The target is a DUF302 domain-containing protein from Chitinophaga.

Target sequence: MKTDKINTVIDQPFEQVLTAARKAIVNNGFLLLHEINPQAILASHQIVIGPIRQLLFFHPAYMQQLLQADPNAVIEVPLKLVLREVDDHSTAVTYSDPVLQLQDYSGLETLGSELSQRVTALLKELL

Starting minibinder: SENFDVDAELPAEVLESLFMGFWAFMLDKAEENGIDPINDKEFMIEMQDGWNKLKEAEEEKLAQ

Backbone model:
Amino acid sequence: MKTDKINTVIDQPFEQVLTAARKAIVNNGFLLLHEINPQAILASHQIVIGPIRQLLFFHPAYMQQLLQADPNAVIEVPLKLVLREVDDHSTAVTYSDPVLQLQDYSGLETLGSELSQRVTALLKELL
Amino acid sequence: SENFDVDAELPAEVLESLFMGFWAFMLDKAEENGIDPINDKEFMIEMQDGWNKLKEAEEEKLAQ
């Protein structure tokens, strides 16, 4: 399958984009479930990397819809947003387009479109 | 993001269990109050805060 990964760079510092992303996720109908902090994890093992954060998010009503249509699609969720410092004034944002993630599953076209619209809206709050 | 002084991460099994329980609570609360659980922004903010507190409490317990 062609890549469903979208990469963009926001001209704002990492911590500012991270703070905005947390708010934008909730503002657009998602529960922010968990953050993975590879920088902190590797630092505890004396490996130094720049700031990077994985934000995992979804919603129980969407999970319920997904399970009712095609339980095999559970592997595609929760949705993920990855933030990575490029320099002291810019942040890279990487995510998957839910339309493309879900297109090959049975009965998930409408859900994929709705999720894509909401992810697009949350990304606009970061610009 | 990190609000604790210990190097602790929830095991996947614990996180999944907390999530399933919180999802049930969240959907039940929305239903009881006639709330759209996806589009009501004040509800979502409240639920996010509750989830964060639940997860933080479990992380503190496991870190000891």

All structures and changes in binding described here are computed predictions, and none was checked by experiment.

Round 1 changed the binder's glutamate 9 to serine, glutamine 48 to methionine and glutamate 59 to aspartate. The variant came out far behind the starting design in the prediction, with no reliable placement on the target. Glu9 had hydrogen-bonded to target His34, while Gln48 had rested against target Val26, Leu31 and Leu32 and bonded to the Leu32 backbone. Methionine lacks glutamine's amide, a plausible cost, though the mutations cannot be separated.

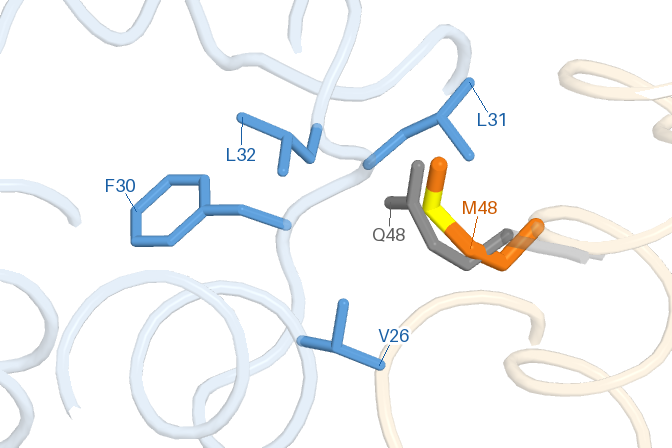
Glutamine 48 to methionine, with the old side chain gray, the new one orange and target Val26, Phe30, Leu31 and Leu32 blue. These views use one predicted model apiece and draw its polar contacts as dashes; the text counts only contacts that most of the models share.

With the start still the working design, round 2 combined aspartate 7 to alanine, tryptophan 23 to tyrosine and glutamine 48 to methionine. It came out behind, and its modelled position was uncertain. Asp7 had made no lasting contact, but Trp23 had covered target Pro60 and Met63. The smaller ring or the missing amide at 48 could have contributed.

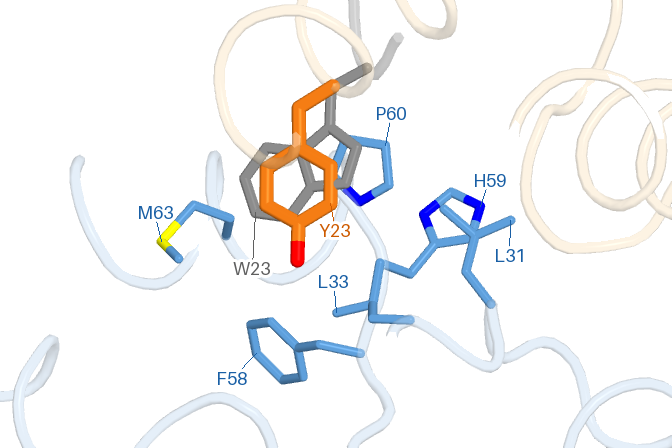
Tryptophan 23 to tyrosine, near target His59, Pro60 and Met63.

Round 3 tried tryptophan 23 to methionine alone, which came out level in the prediction and was not kept. Methionine touched the same target residues, Pro60 and Met63. The binder shifted, bringing its Phe19 against both and its Leu27 against target Gln64. This patch apparently did not require an aromatic ring at 23.

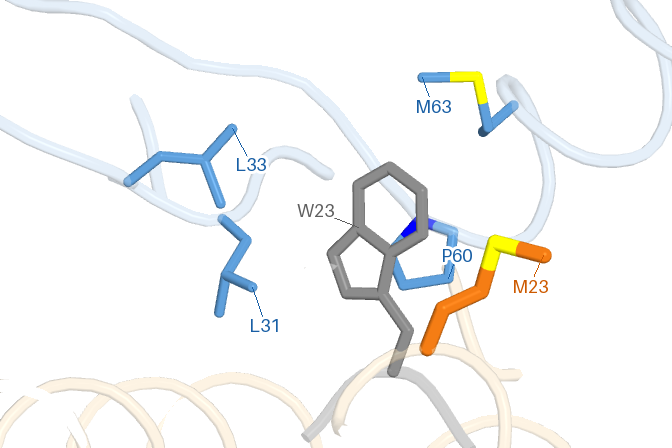
Tryptophan 23 to methionine, near target Pro60 and Met63.

In round 4, glutamate 2 to leucine, isoleucine 38 to leucine and methionine 44 to alanine came out behind the working design. Position 2 stayed out of contact. Leu38 kept its target neighbors His59, Ala61 and Tyr62 and added a backbone hydrogen bond to target Arg118. Met44, however, had lain against target Phe30, Leu31 and His59, whereas alanine only grazed Val26. That lost packing may have outweighed the contacts gained as the binder moved.

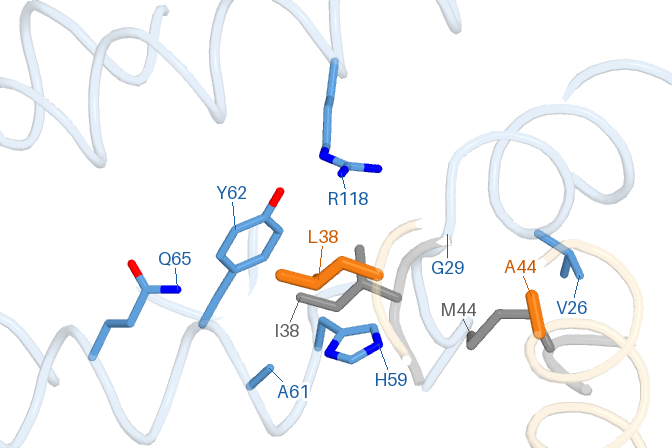
Isoleucine 38 to leucine and methionine 44 to alanine, with target Val26, His59, Tyr62 and Arg118.

Round 5 changed glutamate 59 to serine and finished even in the prediction, leaving the working design in place. The binder shifted, but neither side chain at this spot on its second helix engaged the target consistently.

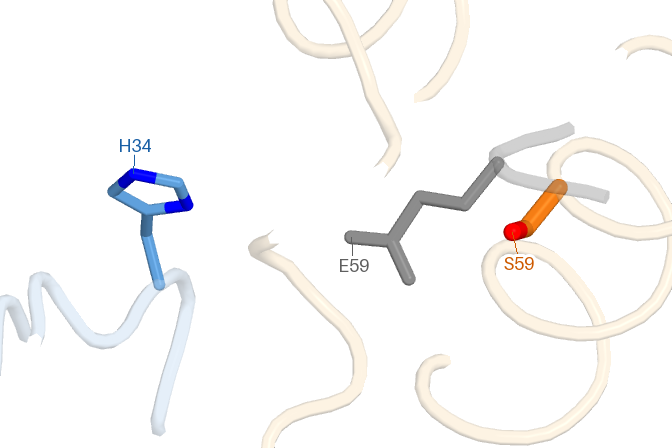
Glutamate 59 to serine, with target His34.

Phenylalanine 22 to methionine, methionine 47 to phenylalanine and glutamine 48 to valine made up round 6. The prediction put it far behind and gave no dependable bound structure. All three original residues had touched target Leu31, Met47 only lightly, so reshaping them together may have spoiled the fit there. Valine also has no side-chain group for hydrogen bonding.

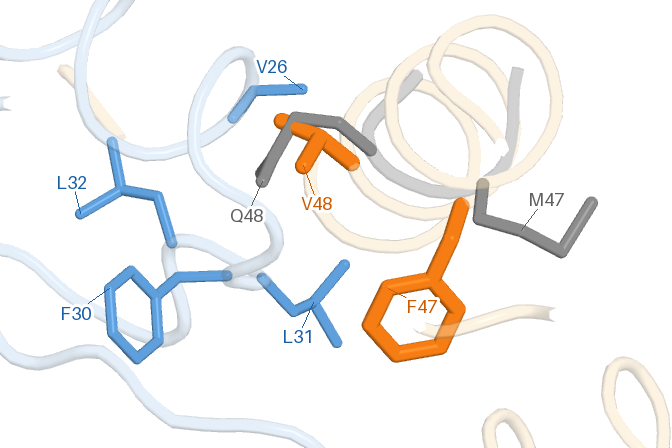
Glutamine 48 to valine and methionine 47 to phenylalanine, overlaid on the earlier design's pose near target Leu31 and Leu32.

Round 7 brought glutamate 2 to aspartate, leucine 27 to phenylalanine and lysine 41 to arginine, and came out behind. Arg41 made fuller contact with target Asn27 than lysine had, and position 2 remained unengaged. The binder's Phe27 gave up leucine's packing against target Pro60 and merely brushed Gln64, suggesting that the rigid ring fitted less well.

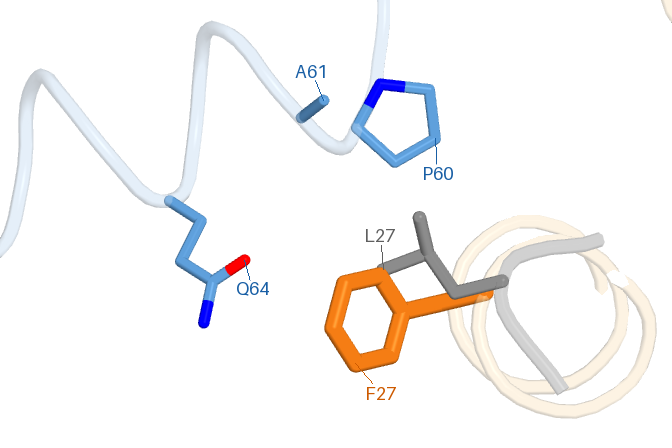
Leucine 27 to phenylalanine, near target Pro60, Ala61 and Gln64.

Round 8 changed tryptophan 23 to isoleucine, glutamine 48 to isoleucine and lysine 55 to serine. It fell far behind in the prediction and could not be placed with confidence. Gln48 and Lys55 had bonded to the backbone of target Leu32 and Leu33, respectively. Isoleucine is nonpolar and serine is short, so both links to that strand were probably lost.

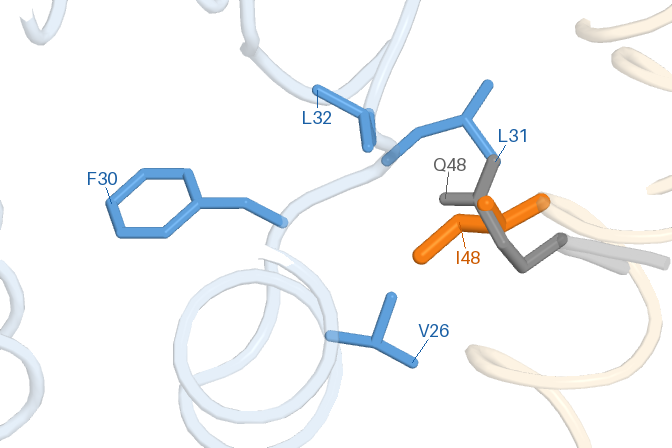
Glutamine 48 to isoleucine, overlaid on the earlier design's pose near target Val26, Leu31 and Leu32.

Lysine 41 to arginine, glutamine 48 to alanine and glutamate 59 to phenylalanine followed in round 9, which came out far behind. Its binding mode was unresolved. Of the three original residues, only Gln48 had substantial contacts. Every replacement of it had accompanied a setback, which pointed to the value of an amide that reaches the target backbone, although none was tested alone.

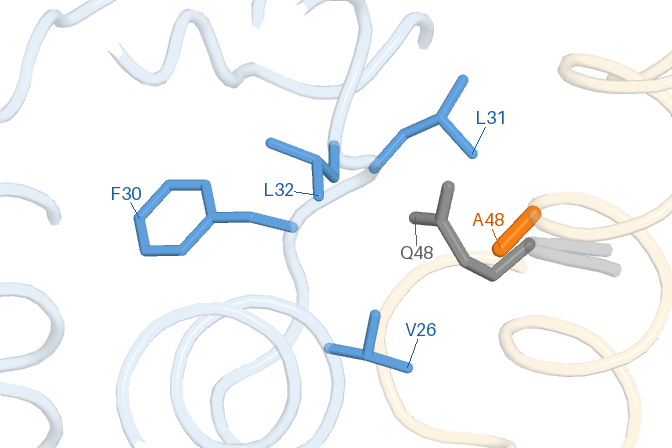
Glutamine 48 to alanine, near target Val26, Leu31 and Leu32.

Round 10 combined serine 17 to lysine, phenylalanine 22 to tyrosine and glutamate 59 to alanine. It came out ahead in the prediction and became the working design. The mutated sites did not explain why: 17 and 59 had no stable contacts, and Tyr22 touched target Leu31 more lightly than phenylalanine had. The benefit may have been indirect, since the binder's Asp7 now met target His34 and bonded to the Glu35 backbone, while its Trp23 bonded to the backbone of target Pro60.

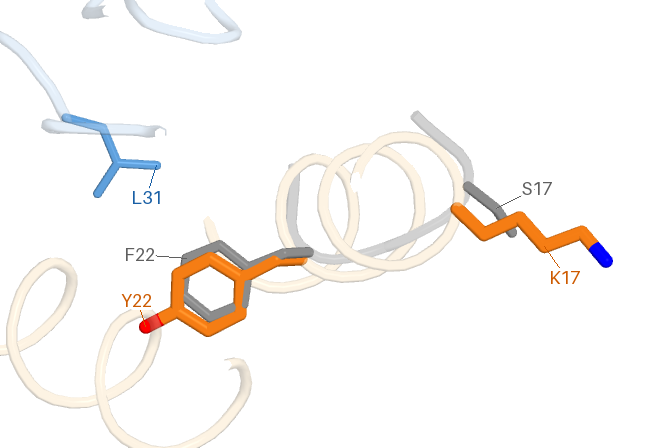
Phenylalanine 22 to tyrosine and serine 17 to lysine, with target Leu31.

Round 11 added aspartate 7 to isoleucine, leucine 27 to arginine and isoleucine 38 to leucine, and came out behind the new working design. Ile7 still touched target His34 but lost the bond to Glu35. Charged Arg27 left the nonpolar ring of target Pro60, and the binder's Trp23 lost its backbone bond there. Leu38 kept the same partners, making the other two mutations likelier causes.

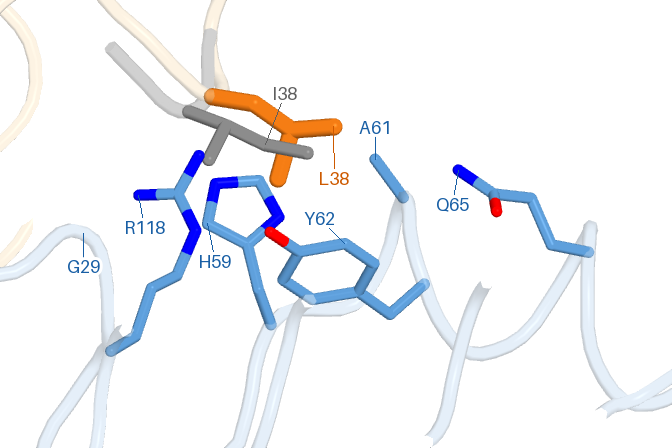
Isoleucine 38 to leucine, near target His59, Ala61 and Tyr62.

In round 12, aspartate 7 to valine, leucine 27 to tyrosine and methionine 47 to arginine landed far behind in the prediction. No trustworthy complex emerged, so explanations are tentative. Valine could not offer aspartate's side-chain hydrogen bonding, tyrosine added bulk by target Pro60, and arginine may have brought a charge close to target Leu31.

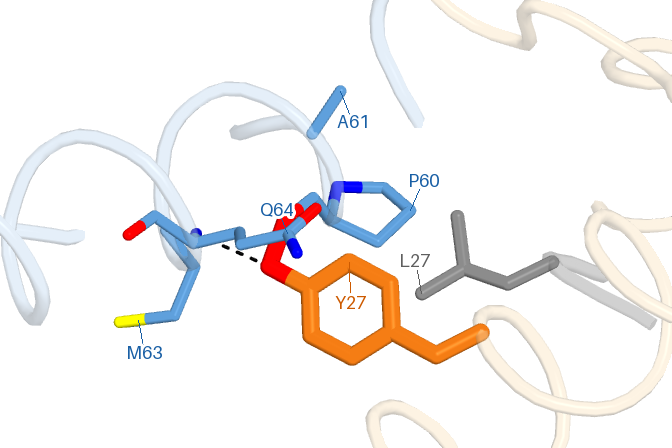
Leucine 27 to tyrosine, near target Pro60, Ala61 and Gln64.

Round 13 changed tryptophan 23 to threonine, methionine 26 to asparagine and methionine 44 to tyrosine. This variant came out far behind. Thr23 still reached target Pro60, but the shorter, polar Asn26 lost methionine's contacts with target Leu31, His59 and Pro60. Tyr44 left target Phe30, Leu31 and His59 for Val26 and Asn27. Its new bond to the Asn27 backbone apparently could not make up for the lost hydrophobic packing.

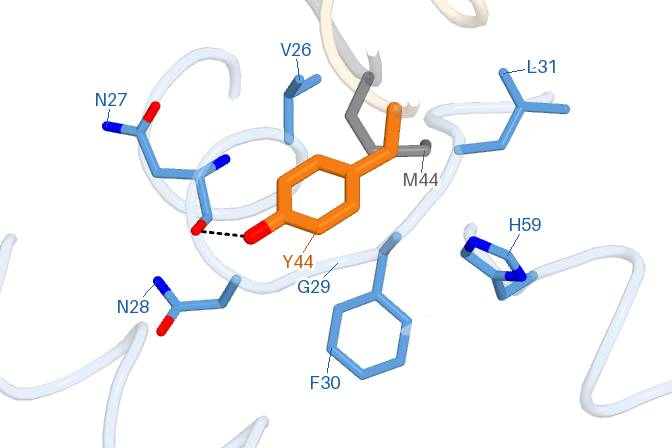
Methionine 44 to tyrosine, near target Val26, Asn27, Gly29 and Leu31.

Serine 1 to tyrosine, asparagine 39 to threonine and methionine 44 to leucine put round 14 far behind in the prediction. Position 1 stayed clear of the target, and Thr39 lost asparagine's hydrogen bond to target Arg118. Leu44 retained only target Gly29, and the binder moved. As with alanine and tyrosine, the contacts suggested that methionine's slender, flexible chain suited this site better.

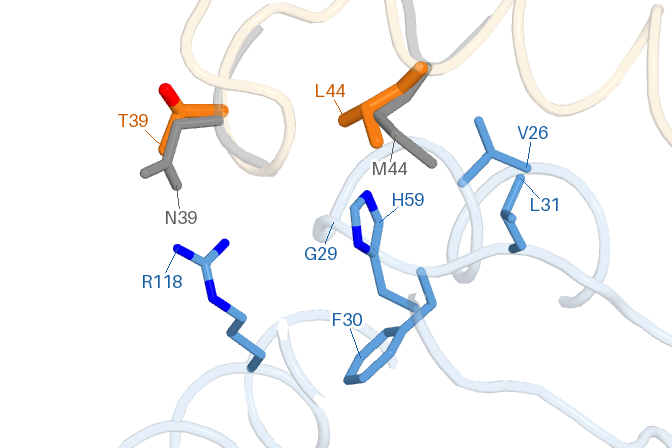
Methionine 44 to leucine and asparagine 39 to threonine, with target Gly29, Leu31, His59 and Arg118.

Round 15 tried phenylalanine 4 to tyrosine, tryptophan 23 to glycine and proline 37 to leucine. It came out ahead, and all three mutations entered the working design. Tyr4 had no settled contact, and Leu37 kept proline's packing and backbone bond with target His59. Gly23 hardly reached target Pro60, and the binder's Leu27 lost touch with it, but its Phe19 gained target His59, Pro60 and Met63. Removing tryptophan may have made room for this ring one helical turn away, echoing round 3.

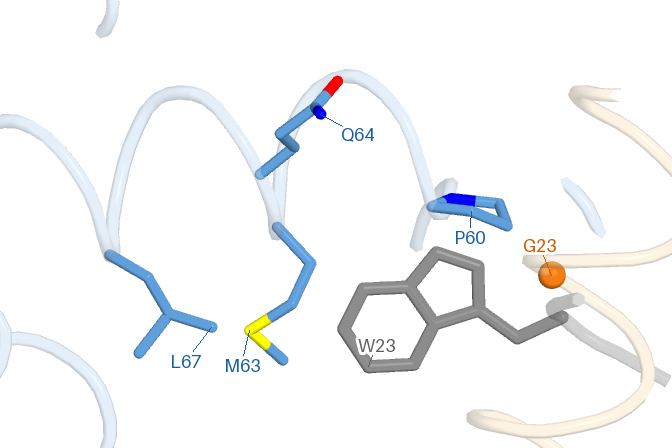
Tryptophan 23 to glycine, near target Pro60, Met63, Gln64 and Leu67.

Round 16 made one mutation, leucine 37 to proline, restoring the starting residue. The prediction placed it ahead, and it was carried forward. Pro37 kept the backbone bond to target His59 without packing against it, while the binder's Leu27 settled onto target Pro60 and Ala61. Proline restricts backbone motion and may have steadied the loop between the helices. Leucine at 37 was therefore probably not the source of the previous gain.

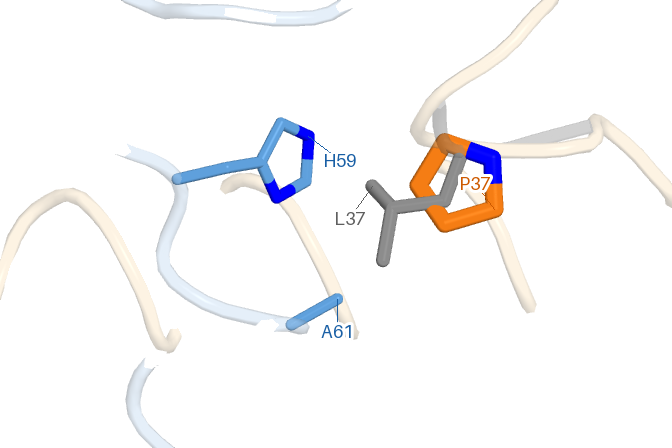
Leucine 37 to proline, near target His59 and Ala61.

Round 17 changed phenylalanine 19 to valine, tyrosine 22 to alanine and lysine 55 to threonine, and came out far behind. Phe19 had spanned target Leu31, Leu33, His59, Pro60 and Met63, but valine reached only Leu33. Ala22 lost target Leu31, and Thr55 lost the bond to the target's Leu33 backbone. The binder shifted, and its Met26 and Met44 also left Leu31, so the shorter side chains probably loosened the surrounding interface too.

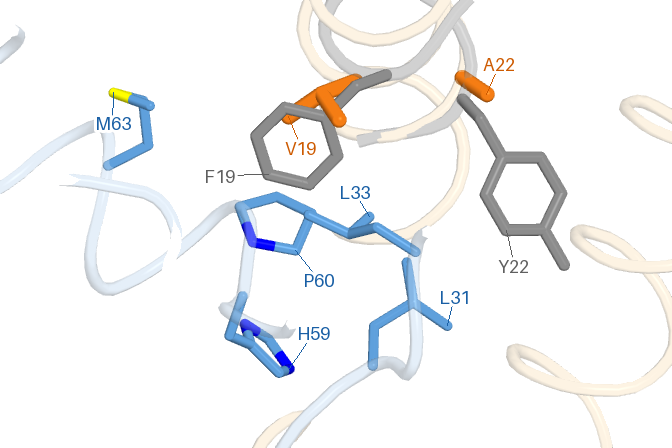
Phenylalanine 19 to valine and tyrosine 22 to alanine, with target Leu31, Leu33, Pro60 and Met63.

The best design overall came from round 16 and stood far ahead of the start in the prediction. It carried phenylalanine 4 to tyrosine, serine 17 to lysine, phenylalanine 22 to tyrosine, tryptophan 23 to glycine and glutamate 59 to alanine. In its confidently modelled complex, Tyr4 lay against target Arg22 and Asp5 formed a salt bridge with target Arg53.

Final sequence: SENYDVDAELPAEVLEKLFMGYGAFMLDKAEENGIDPINDKEFMIEMQDGWNKLKEAEAEKLAQ

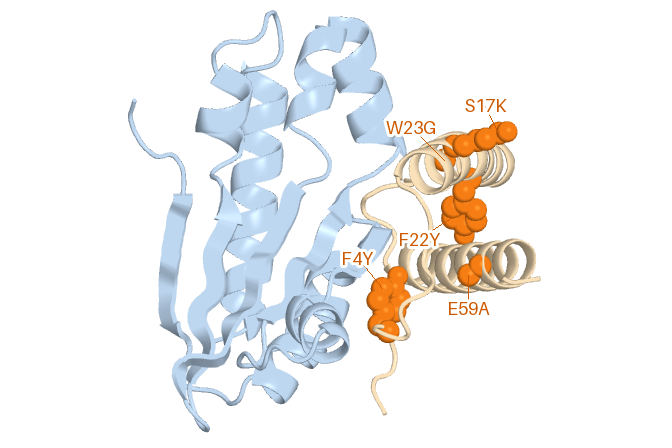
The whole final complex, with the target pale blue, the binder pale orange and side chains that differ from the start as orange spheres.

Against this target, the predictions favor a binder that covers the surface around Leu31, Leu33, His59, Pro60 and Met63 with well-fitted, largely nonpolar side chains. On the binder, that means aromatic rings at 19 and 22, methionines at 26 and 44, leucine at 27 and a branched hydrophobic residue at 38. Position 23 can be small when Phe19 takes over its patch, and proline is preferred to leucine at 37.

They also favor hydrogen bonds from the binder's Gln48, Trp51 and Lys55 to the backbone of target Leu32 and Leu33, and from its Asn39 to target Arg118. Most of these preferences are inferred from combined mutations. With that caution, the changes to avoid in the binder are replacing Gln48 or Met44, putting a ring or a charge at 27, and shortening the side chains at 19, 22, 26 and 55.